The surface covered by the starting minibinder, on nicotinate-nucleotide adenylyltransferase from Arenibacter (possibly a single domain of it), comprised an exposed strand edge, a neighbouring patch of helices and loops, and a stretch near the amino terminus. The binder's second strand paired with that edge, its helix lay across the patch, and its third strand followed the amino-terminal stretch. All structures and binding effects described here came from computation rather than experiment.

Target sequence: MKTYFLALIFLGANALTYSQDAITYAHFRAPRLTGPSMVNTTLKTNVNAKFIKVLRKDYMPMRAKTLQKLVANYDISKASVFMPKQNSTYKVVMKEGKDASTTVYSYQGIILKSEQTFKSIRLPYNLSSKVIKEHPGWAIDQVECRILYEVNENPLITYKVKLKQGKDTKKLELSI

Starting binder sequence: QRRKYSVELTFTDPGGRRRTLKAEIEVDDDDEERSRRLFLALVRELLRVARGARDVDIRVRVR

Predicted structure:
């Protein structure tokens, strides 16, 4: 906690305090980041536990689960507790490689909407079996998963599938 | 004036894989203190993902 918290303070100070005219960028390097202290309150502080629950699918790869956990664990309510701006929303983009999320949070930190894309992903077995049966002679070339979550709605999980047969291609869109 | 705060975190995970996480928040420029707190909370969550990592490289940009 202390080491990584101090690094966070220095990061913030460098981004905001060195010059009001000049600082558009700061860079830090550390040889090792010690793990944060595991605070026993992590279970009580996840205002977006519902987001995780409705998106938890056994066929989702760890990349998706990791990104979704990061999105849910970002807690705006604790960051804005001193100076809340009611009725505001905050748009946050998170990326790793070809995986991305764009999430809109309320001023209370509740996820109102999240759009996620995971590229180069394996199609769930029931869908891949259906594609192979219904498209004989075609091979699965590329699969992208898109997730649309809106608070209080069932999430929409879609797969965009590119098939190849020689030089020919075709695209399918499948939902579970 | 809208500002975008972005962070790029590059690190070696315990399995030896080099990873890069990126995050960006657009914030209202009428409250610098709130903007800073929102961004620092975002950086904190990225650092939690990198717990136990080696060769940590952090880049921050304000636009």
């Amino acid at each position: 906690m202390k080491t990584y918290f101090l690094a966070l303070i220095f990061l913030g100070a460098n981004a905001l305090t060195y010059s009001q005219d000049a600082i558009t960028y700061a860079h830090f390097r550390a040889p090792r980041l010690t793990g944060p202290s595991m605070v026993n309150t992590t279970l009580k502080t996840n205002v977006n536990a519902k987001f995780i629950k409705v998106l938890r699918k056994d066929y989702m790869p760890m990349r998706a689960k990791t990104l979704q956990k990061l999105v849910a664990n970002y807690d705006i309510s604790k960051a804005s507790v001193f100076m809340p701006k009611q009725n505001s929303t905050y748009k946050v983009v998170m990326k790793e490689g070809k995986d991305a999320s764009t999430t809109v949070y309320s001023y209370q930190g509740i996820i109102l909407k999240s759009e996620q894309t995971f590229k180069s992903i394996r199609l769930p077995y029931n869908l891949s079996s259906k594609v192979i049966k219904e498209h004989p002679g075609w091979a699965i070339d590329q699969v992208e998963c898109r997730i649309l979550y809106e608070v209080n709605e069932n999430p929409l999980i879609t797969y965009k599938v590119k098939l190849k047969q020689g030089k020919d291609t075709k695209k399918l869109e499948l939902s579970i | 004036q809208r500002r975008k705060y972005s962070v790029e975190l590059t690190f070696t995970d315990p399995g030896g894989r080099r990873r890069t996480l990126k995050a960006e928040i657009e914030v209202d420029d009428d409250d610098e203190e709130r903007s800073r707190r929102l961004f620092l909370a975002l950086v904190r969550e990225l650092l939690r993902v990198a717990r136990g990592a080696r060769d940590v490289d952090i880049r921050v940009r304000v636009r």

Each mutant was built on, and compared with, the current lead, the best design up to that point. Substitutions were always in the binder, and the residues named as their contacts belong to the target.

The first mutant changed lysine 22 to threonine, glutamate 45 to leucine and valine 62 to glutamate. Binder Lys22 and Val62 had made backbone hydrogen bonds with Lys95 and Thr24, respectively, while Glu45 lay against Asn73 and Tyr74. Predicted binding was stronger, and this became the current lead. Both backbone bonds survived, and the new leucine also reached Leu70. A nonpolar side chain plausibly suited this patch better than a carboxylate, though its contribution was not isolated.

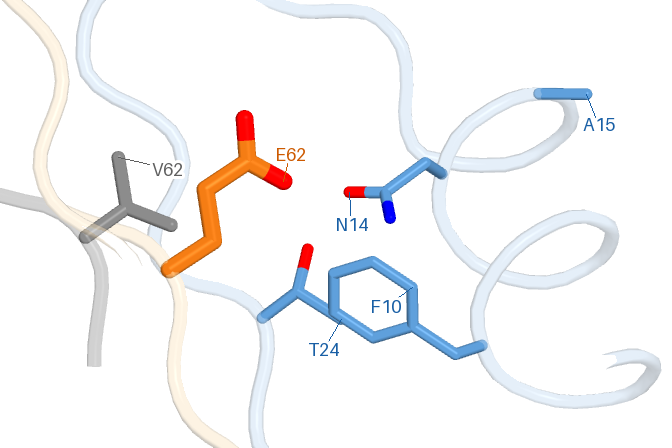
Valine 62 to glutamate near target Phe10, Asn14 and Thr24, with the old side chain gray, the new one orange and target residues blue. Dashes in these pictures mark polar contacts in a single prediction; the description keeps to bonds found in a majority of the models.

Aspartate 29 to threonine, arginine 36 to glutamate, arginine 37 to alanine and valine 60 to threonine came next. The aspartate had grazed Lys85 and Tyr90, arginine 36 had no steady partner, arginine 37 had brushed Ala79 and Met83, and the valine's backbone had bonded to Ala26. The predicted effect was neutral, and the lead stayed. The binder shifted, setting the new alanine against Ala79 and losing backbone bonds to Ala26, Pro31 and Leu33, which suggested these were dispensable.

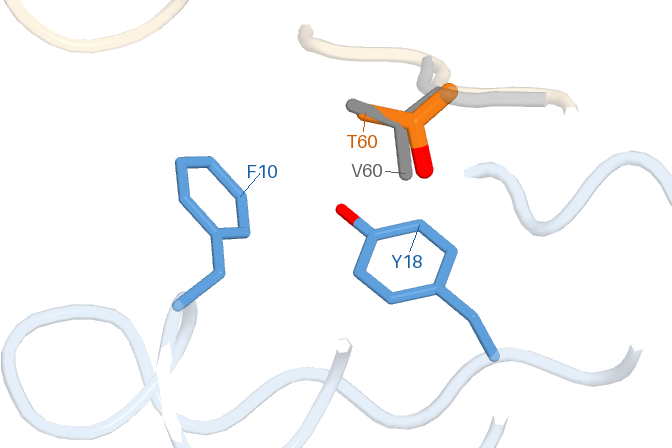
Valine 60 to threonine, with target Phe10 and Tyr18.

Another mutant combined glutamate 32 to asparagine, leucine 42 to alanine and valine 56 to threonine. The glutamate had no stable contact, the leucine rested on Tyr74 and Val92, and the valine touched Leu33 and bonded to the Ala30 backbone. Computed binding went down sharply, and no reliable complex emerged. Shortening the leucine may have left a hydrophobic gap between the target's helical patch and strand.

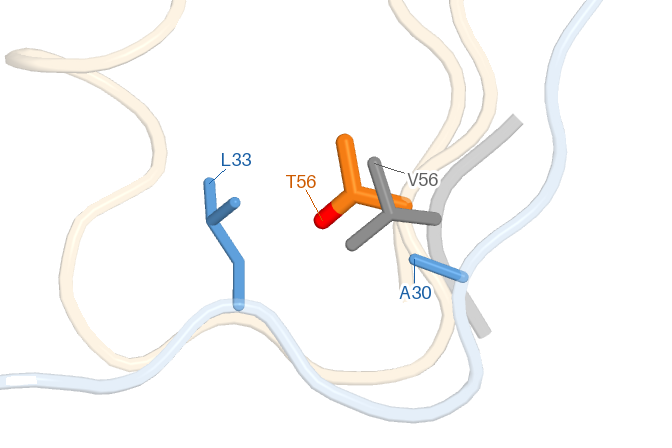
Valine 56 to threonine, with target Ala30 and Leu33.

Alanine 53 to leucine and glutamate 62 to alanine altered residues bonded through the backbone to Leu33 and Thr24, while arginine 59 to leucine replaced one lying on Tyr25 and His27. Predicted binding was much weaker. With no trustworthy pose, the cause remained unclear.

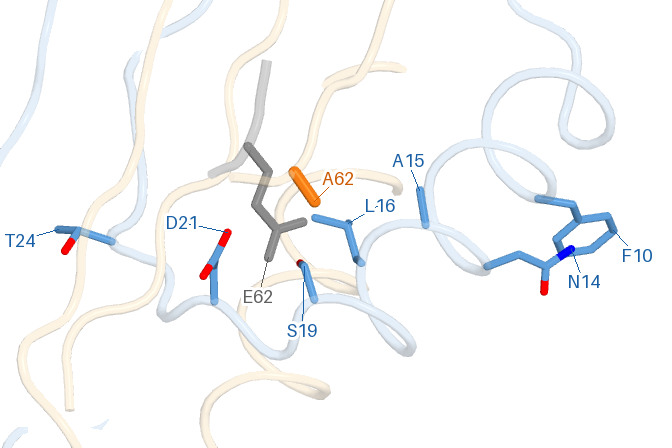
Glutamate 62 to alanine, with target Phe10, Asn14 and Thr24.

Leucine 42 to phenylalanine revisited the contact with Tyr74 and Val92. With it came leucine 47 to methionine, beside Leu33, and arginine 61 to serine, at the fringe of Ile23 and Thr24. The predicted effect was strongly negative. The phenylalanine kept both partners and added Met94, but the other new residues made no lasting contact, and the binder moved, losing its contact with Glu96. The ring may have been too bulky to seat the helix as before.

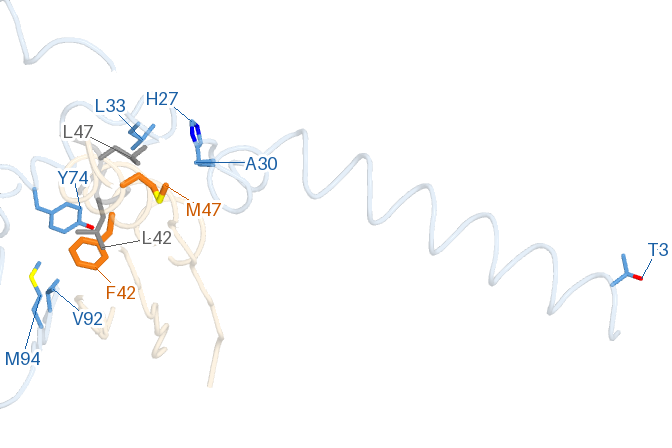
Leucine 42 to phenylalanine and leucine 47 to methionine, with target Leu33, Tyr74, Val92 and Met94.

Arginine 36 to glutamate, at a position without a steady partner, was then joined by alanine 53 to serine and isoleucine 58 to valine, where the backbone had bonded to Leu33 and Phe28. Computed binding held level, so the lead was kept. The glutamate formed a salt bridge with Lys2 and touched Thr3 and Tyr4, but backbone bonds and a salt bridge to Arg29 disappeared. Gains and losses apparently cancelled.

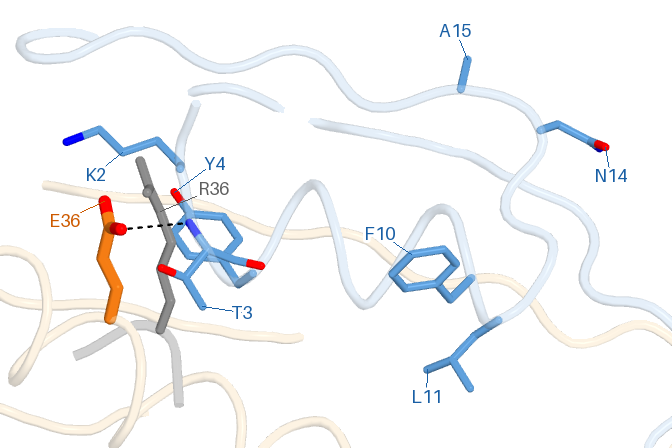
Arginine 36 to glutamate, with target Lys2, Thr3 and Tyr4.

A further mutant carried leucine 38 to arginine, arginine 54 to leucine and valine 56 to isoleucine. The leucine had nestled against Ile76 and Tyr90, its backbone bonded to Tyr74; the arginine sat near the like-charged Arg32; the valine met Ala30 and Leu33. Predicted binding was far weaker, with no dependable pose. Burying a charge at position 38 was a likely cost.

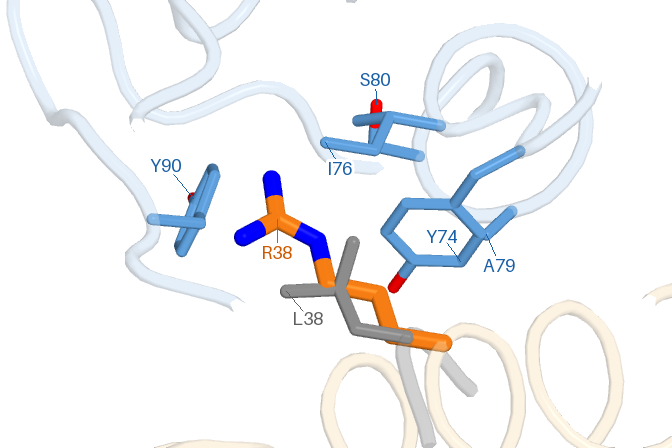
Leucine 38 to arginine, with target Tyr74, Ile76 and Tyr90.

Alanine 23 to leucine, glutamate 24 to glutamine and isoleucine 25 to phenylalanine accompanied glutamate 62 to leucine. In order, the old residues had skimmed Val93 and Met94, paired with the Val93 backbone, pressed on Tyr74 and Val92, and paired with the Thr24 backbone. Computed binding dropped steeply, leaving the binder's placement uncertain. Larger side chains at 23 and 25 may have crowded the paired strands.

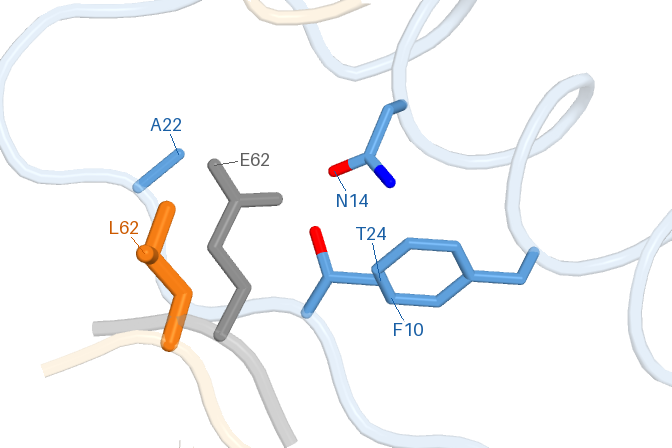
Glutamate 62 to leucine, with target Phe10, Asn14 and Thr24.

Isoleucine 25 to phenylalanine, at Tyr74 and Val92, recurred with glutamate 24 to alanine, opposite Val93, and alanine 41 to aspartate, which replaced a light contact with Tyr74, Asp75 and Ala79. The predicted effect was severely negative, and no convincing complex formed. Suspicion fell on the phenylalanine again, although the aspartate could also have repelled target Asp75.

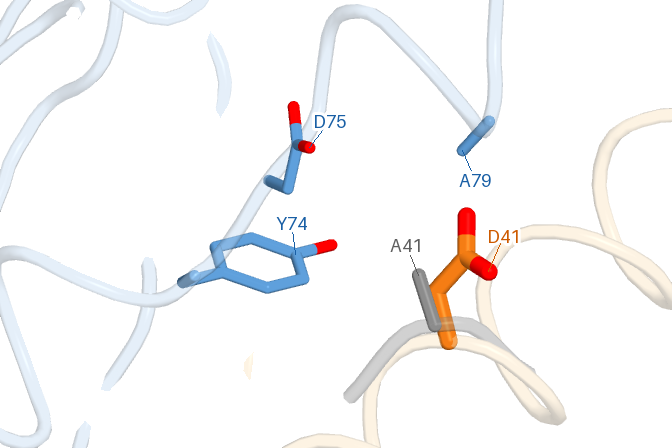
Alanine 41 to aspartate, with target Tyr74, Asp75 and Ala79.

Phenylalanine 39 to tyrosine, alanine 50 to isoleucine, arginine 54 to glutamine and glutamate 62 to arginine were tested together. The phenylalanine had no regular partner, the alanine grazed Leu33, the arginine neighboured Arg32, and the glutamate bonded to the Thr24 backbone. Computed binding fell a long way, without a credible pose. The old contacts did not explain why.

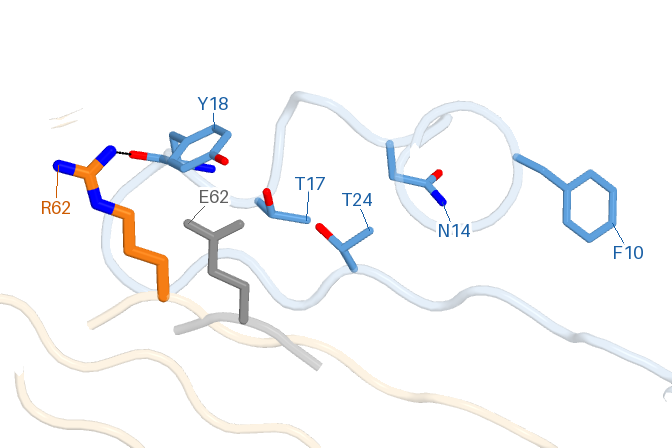
Glutamate 62 to arginine, with target Phe10, Asn14 and Thr24.

Arginine 37 to leucine and arginine 51 to phenylalanine replaced glancing contacts, the former with Ala79 and Met83, the latter with Leu33 and Val39. Glycine 52 to leucine, made alongside, altered a residue hydrogen-bonded to Arg32 and Leu33. Predicted binding was much weaker, and the pose was unresolved. Glycine permits backbone angles that leucine resists, so the binder's loop may have been strained.

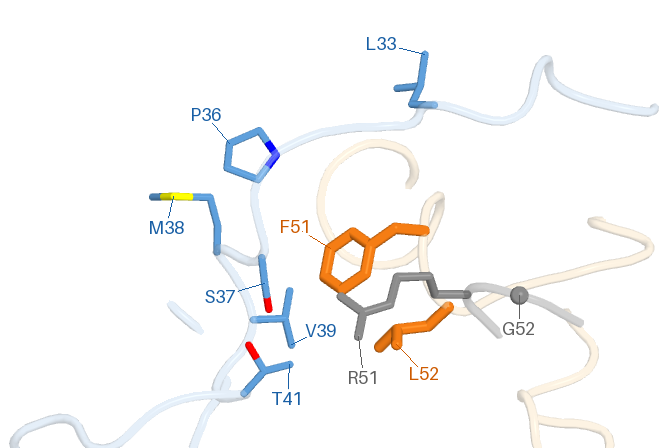
Arginine 51 to phenylalanine and glycine 52 to leucine, with target Leu33, Pro36 and Val39.

Next were alanine 53 to isoleucine, arginine 61 to glutamine and glutamate 62 to leucine. The alanine and glutamate had paired with the backbones of Leu33 and Thr24, and the arginine had brushed Ile23 and Thr24. The predicted effect was heavily negative. In a shifted pose, both pairings vanished, the isoleucine and leucine only grazed Ala30 and Thr17, and binder Leu42 left Val92. That last loss may have mattered most, since losing the Leu33 bond had been tolerated before.

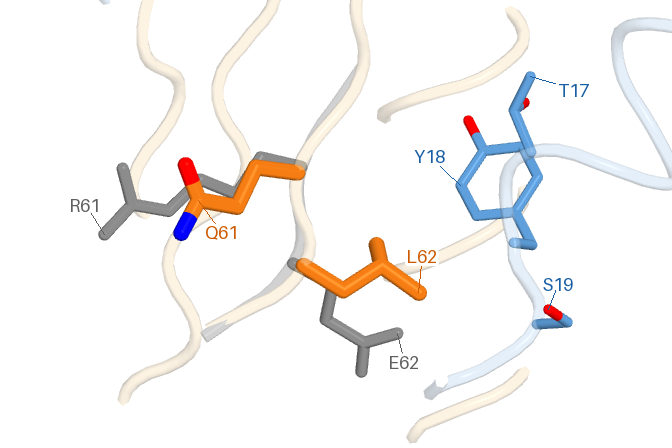
Glutamate 62 to leucine and arginine 61 to glutamine, with target Thr17, Tyr18 and Ser19.

Glutamate 26 to aspartate, aspartate 29 to lysine and arginine 44 to lysine followed. The glutamate had bonded to the Lys91 backbone, the aspartate lay loosely by Lys85 and Tyr90, and the arginine had no fixed partner. Down went computed binding, by a wide margin, and no pose could be trusted. Aspartate is a poor strand former, and lysine at 29 may have repelled target Lys85.

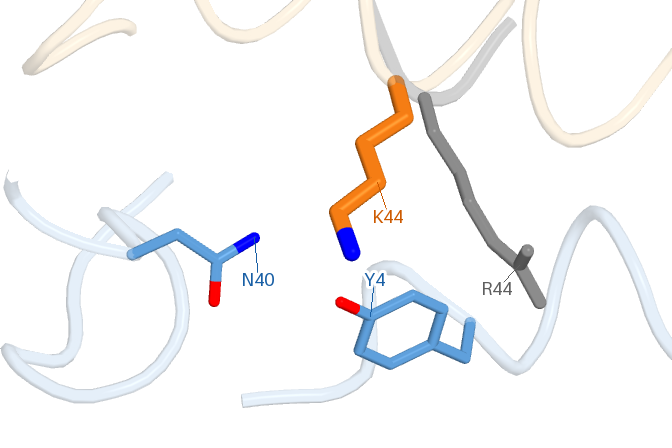
Arginine 44 to lysine, with target Tyr4 and Asn40.

Another mutant brought together isoleucine 25 to leucine, arginine 34 to tyrosine, isoleucine 58 to valine and valine 60 to threonine. Isoleucine 25 had touched Tyr74 and Val92, the arginine had bonded to the Met83 backbone and lain against Lys85, and the other two had paired with Phe28 and Ala26. Computed binding went up, making this the current lead. The binder shifted, placing the leucine on Tyr90 and the tyrosine on Ala79 and Pro84, while positions 58 and 60 disengaged. Binder Glu26 gained a salt bridge to Lys91, and Val49 reached Leu70. Trading a positive charge near target Lys85 for an aromatic ring plausibly helped, but no substitution could be credited alone.

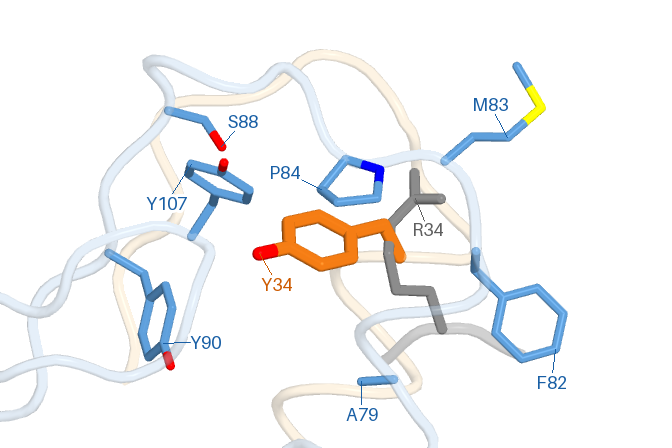
Arginine 34 to tyrosine, with target Ala79, Phe82, Met83 and Pro84.

On this background, valine 27 to lysine replaced a residue resting on Tyr90, while serine 6 to alanine and arginine 63 to leucine changed residues without steady contacts. Predicted binding was far weaker. No reliable pose was available to show which substitution was responsible.

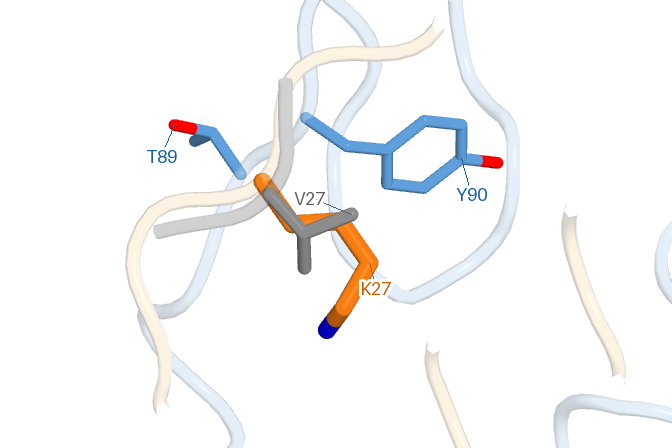
Valine 27 to lysine, with target Thr89 and Tyr90.

Valine 27 to lysine, at Tyr90, was also combined with glutamate 33 to arginine, at Phe82, and leucine 40 to alanine, which had no partner. The predicted effect was negligible, and the lead stood. Despite a shift, the lysine and arginine kept those aromatic contacts, presumably through their aliphatic stems. The lysine alone therefore seemed insufficient to explain the preceding loss.

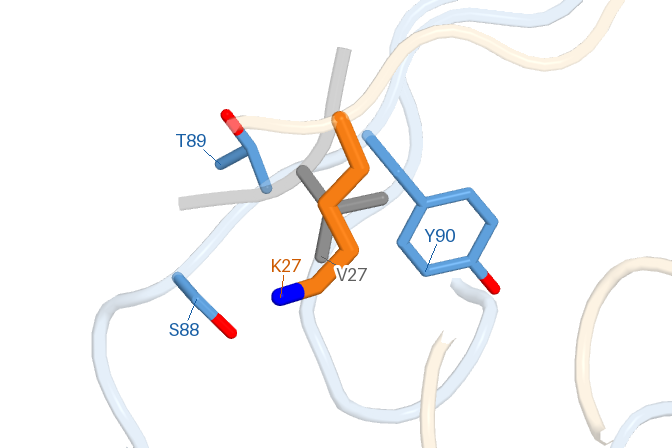
Valine 27 to lysine, with target Ser88, Thr89 and Tyr90.

Glutamate 33 to methionine, leucine 42 to tryptophan and valine 56 to glutamine came next. The glutamate had touched Phe82, the leucine Tyr74 and Val92, and the valine nothing consistently. Computed binding went down greatly. The binder adopted a different pose, with the methionine off Phe82 and the tryptophan retaining only Tyr74. Together with the alanine and phenylalanine mutants, this suggested a space sized for leucine.

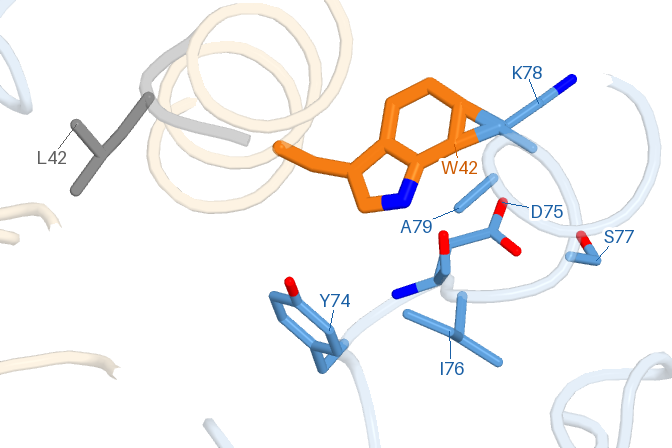
Leucine 42 to tryptophan, with target Tyr74, Ile76 and Ala79.

Glutamate 26 to tyrosine replaced the salt-bridge partner of Lys91, aspartate 31 to tyrosine a faint contact with Phe82, and leucine 38 to isoleucine a residue against Ile76, Ala79 and Tyr90. Predicted binding was essentially unchanged, and the lead remained. In a shifted pose, the tyrosine at 26 still lay on Lys91 and bonded to its backbone, while the isoleucine kept Ala79 and Tyr90. Preserved strand pairing and hydrophobic character apparently sufficed.

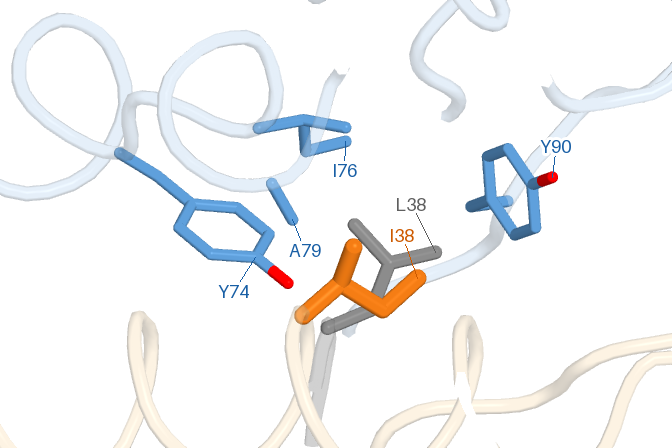
Leucine 38 to isoleucine, with target Tyr74, Ile76, Ala79 and Tyr90.

Leucine 38 to glutamate and leucine 45 to aspartate were made with arginine 44 to phenylalanine and valine 58 to isoleucine. The first leucine had covered Ile76, Ala79 and Tyr90, and the second Leu70, Asn73 and Tyr74; the arginine sat near Lys78, and the valine was unengaged. The predicted effect was strongly negative, with no credible complex. Carboxylates are costly to strip of water and probably suited this largely nonpolar patch poorly.

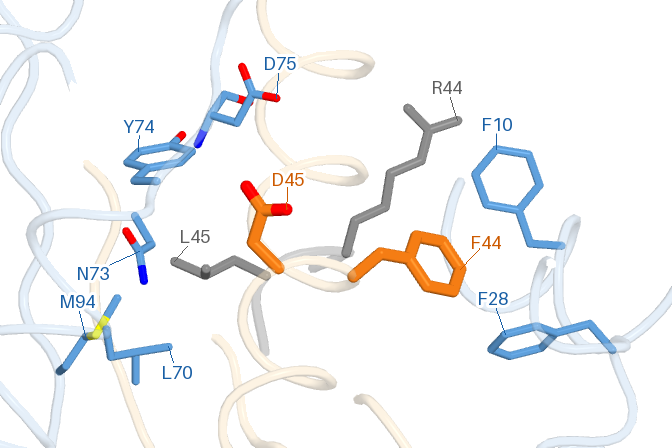
Leucine 45 to aspartate and arginine 44 to phenylalanine, with target Leu70, Asn73 and Tyr74.

The best design overall was the lead that introduced Tyr34. It differed from the start by binder Thr22, Leu25, Tyr34, Leu45, Val58, Thr60 and Glu62, and it had stronger predicted binding and a confidently modelled interface.

Final binder sequence: QRRKYSVELTFTDPGGRRRTLTAELEVDDDDEEYSRRLFLALVRLLLRVARGARDVDVRTRER

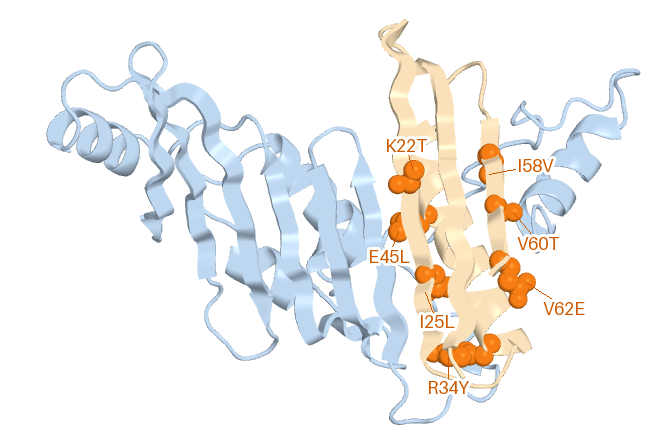
The final complex, with the target pale blue, the binder pale orange and side chains that differ from the start as orange spheres.

The predictions favored a binder strand paired through its backbone at positions 22, 24, 26 and 28 with target Lys95, Val93, Lys91 and Thr89. Beside it, they favored aliphatic side chains on the helix: leucine or isoleucine at 38 against Ala79 and Tyr90, leucine at 42 against Tyr74 and Val92, and leucine at 45 with valine at 49 against Leu70. Binder Leu25 and Val27 covered target Tyr90, and Tyr34 covered Ala79 and Pro84. Charges suited the rim, with binder Arg19 facing Glu96, Glu26 facing Lys91 and Asp30 facing Lys85. Steady contacts with the target's amino-terminal stretch were absent from the best design.

The predictions disfavored mutants with a charge at 38, aspartate at 41 or 45, phenylalanine at 25, or a much smaller or larger residue at 42. Each of these came with other substitutions, so the individual preferences remained inferences.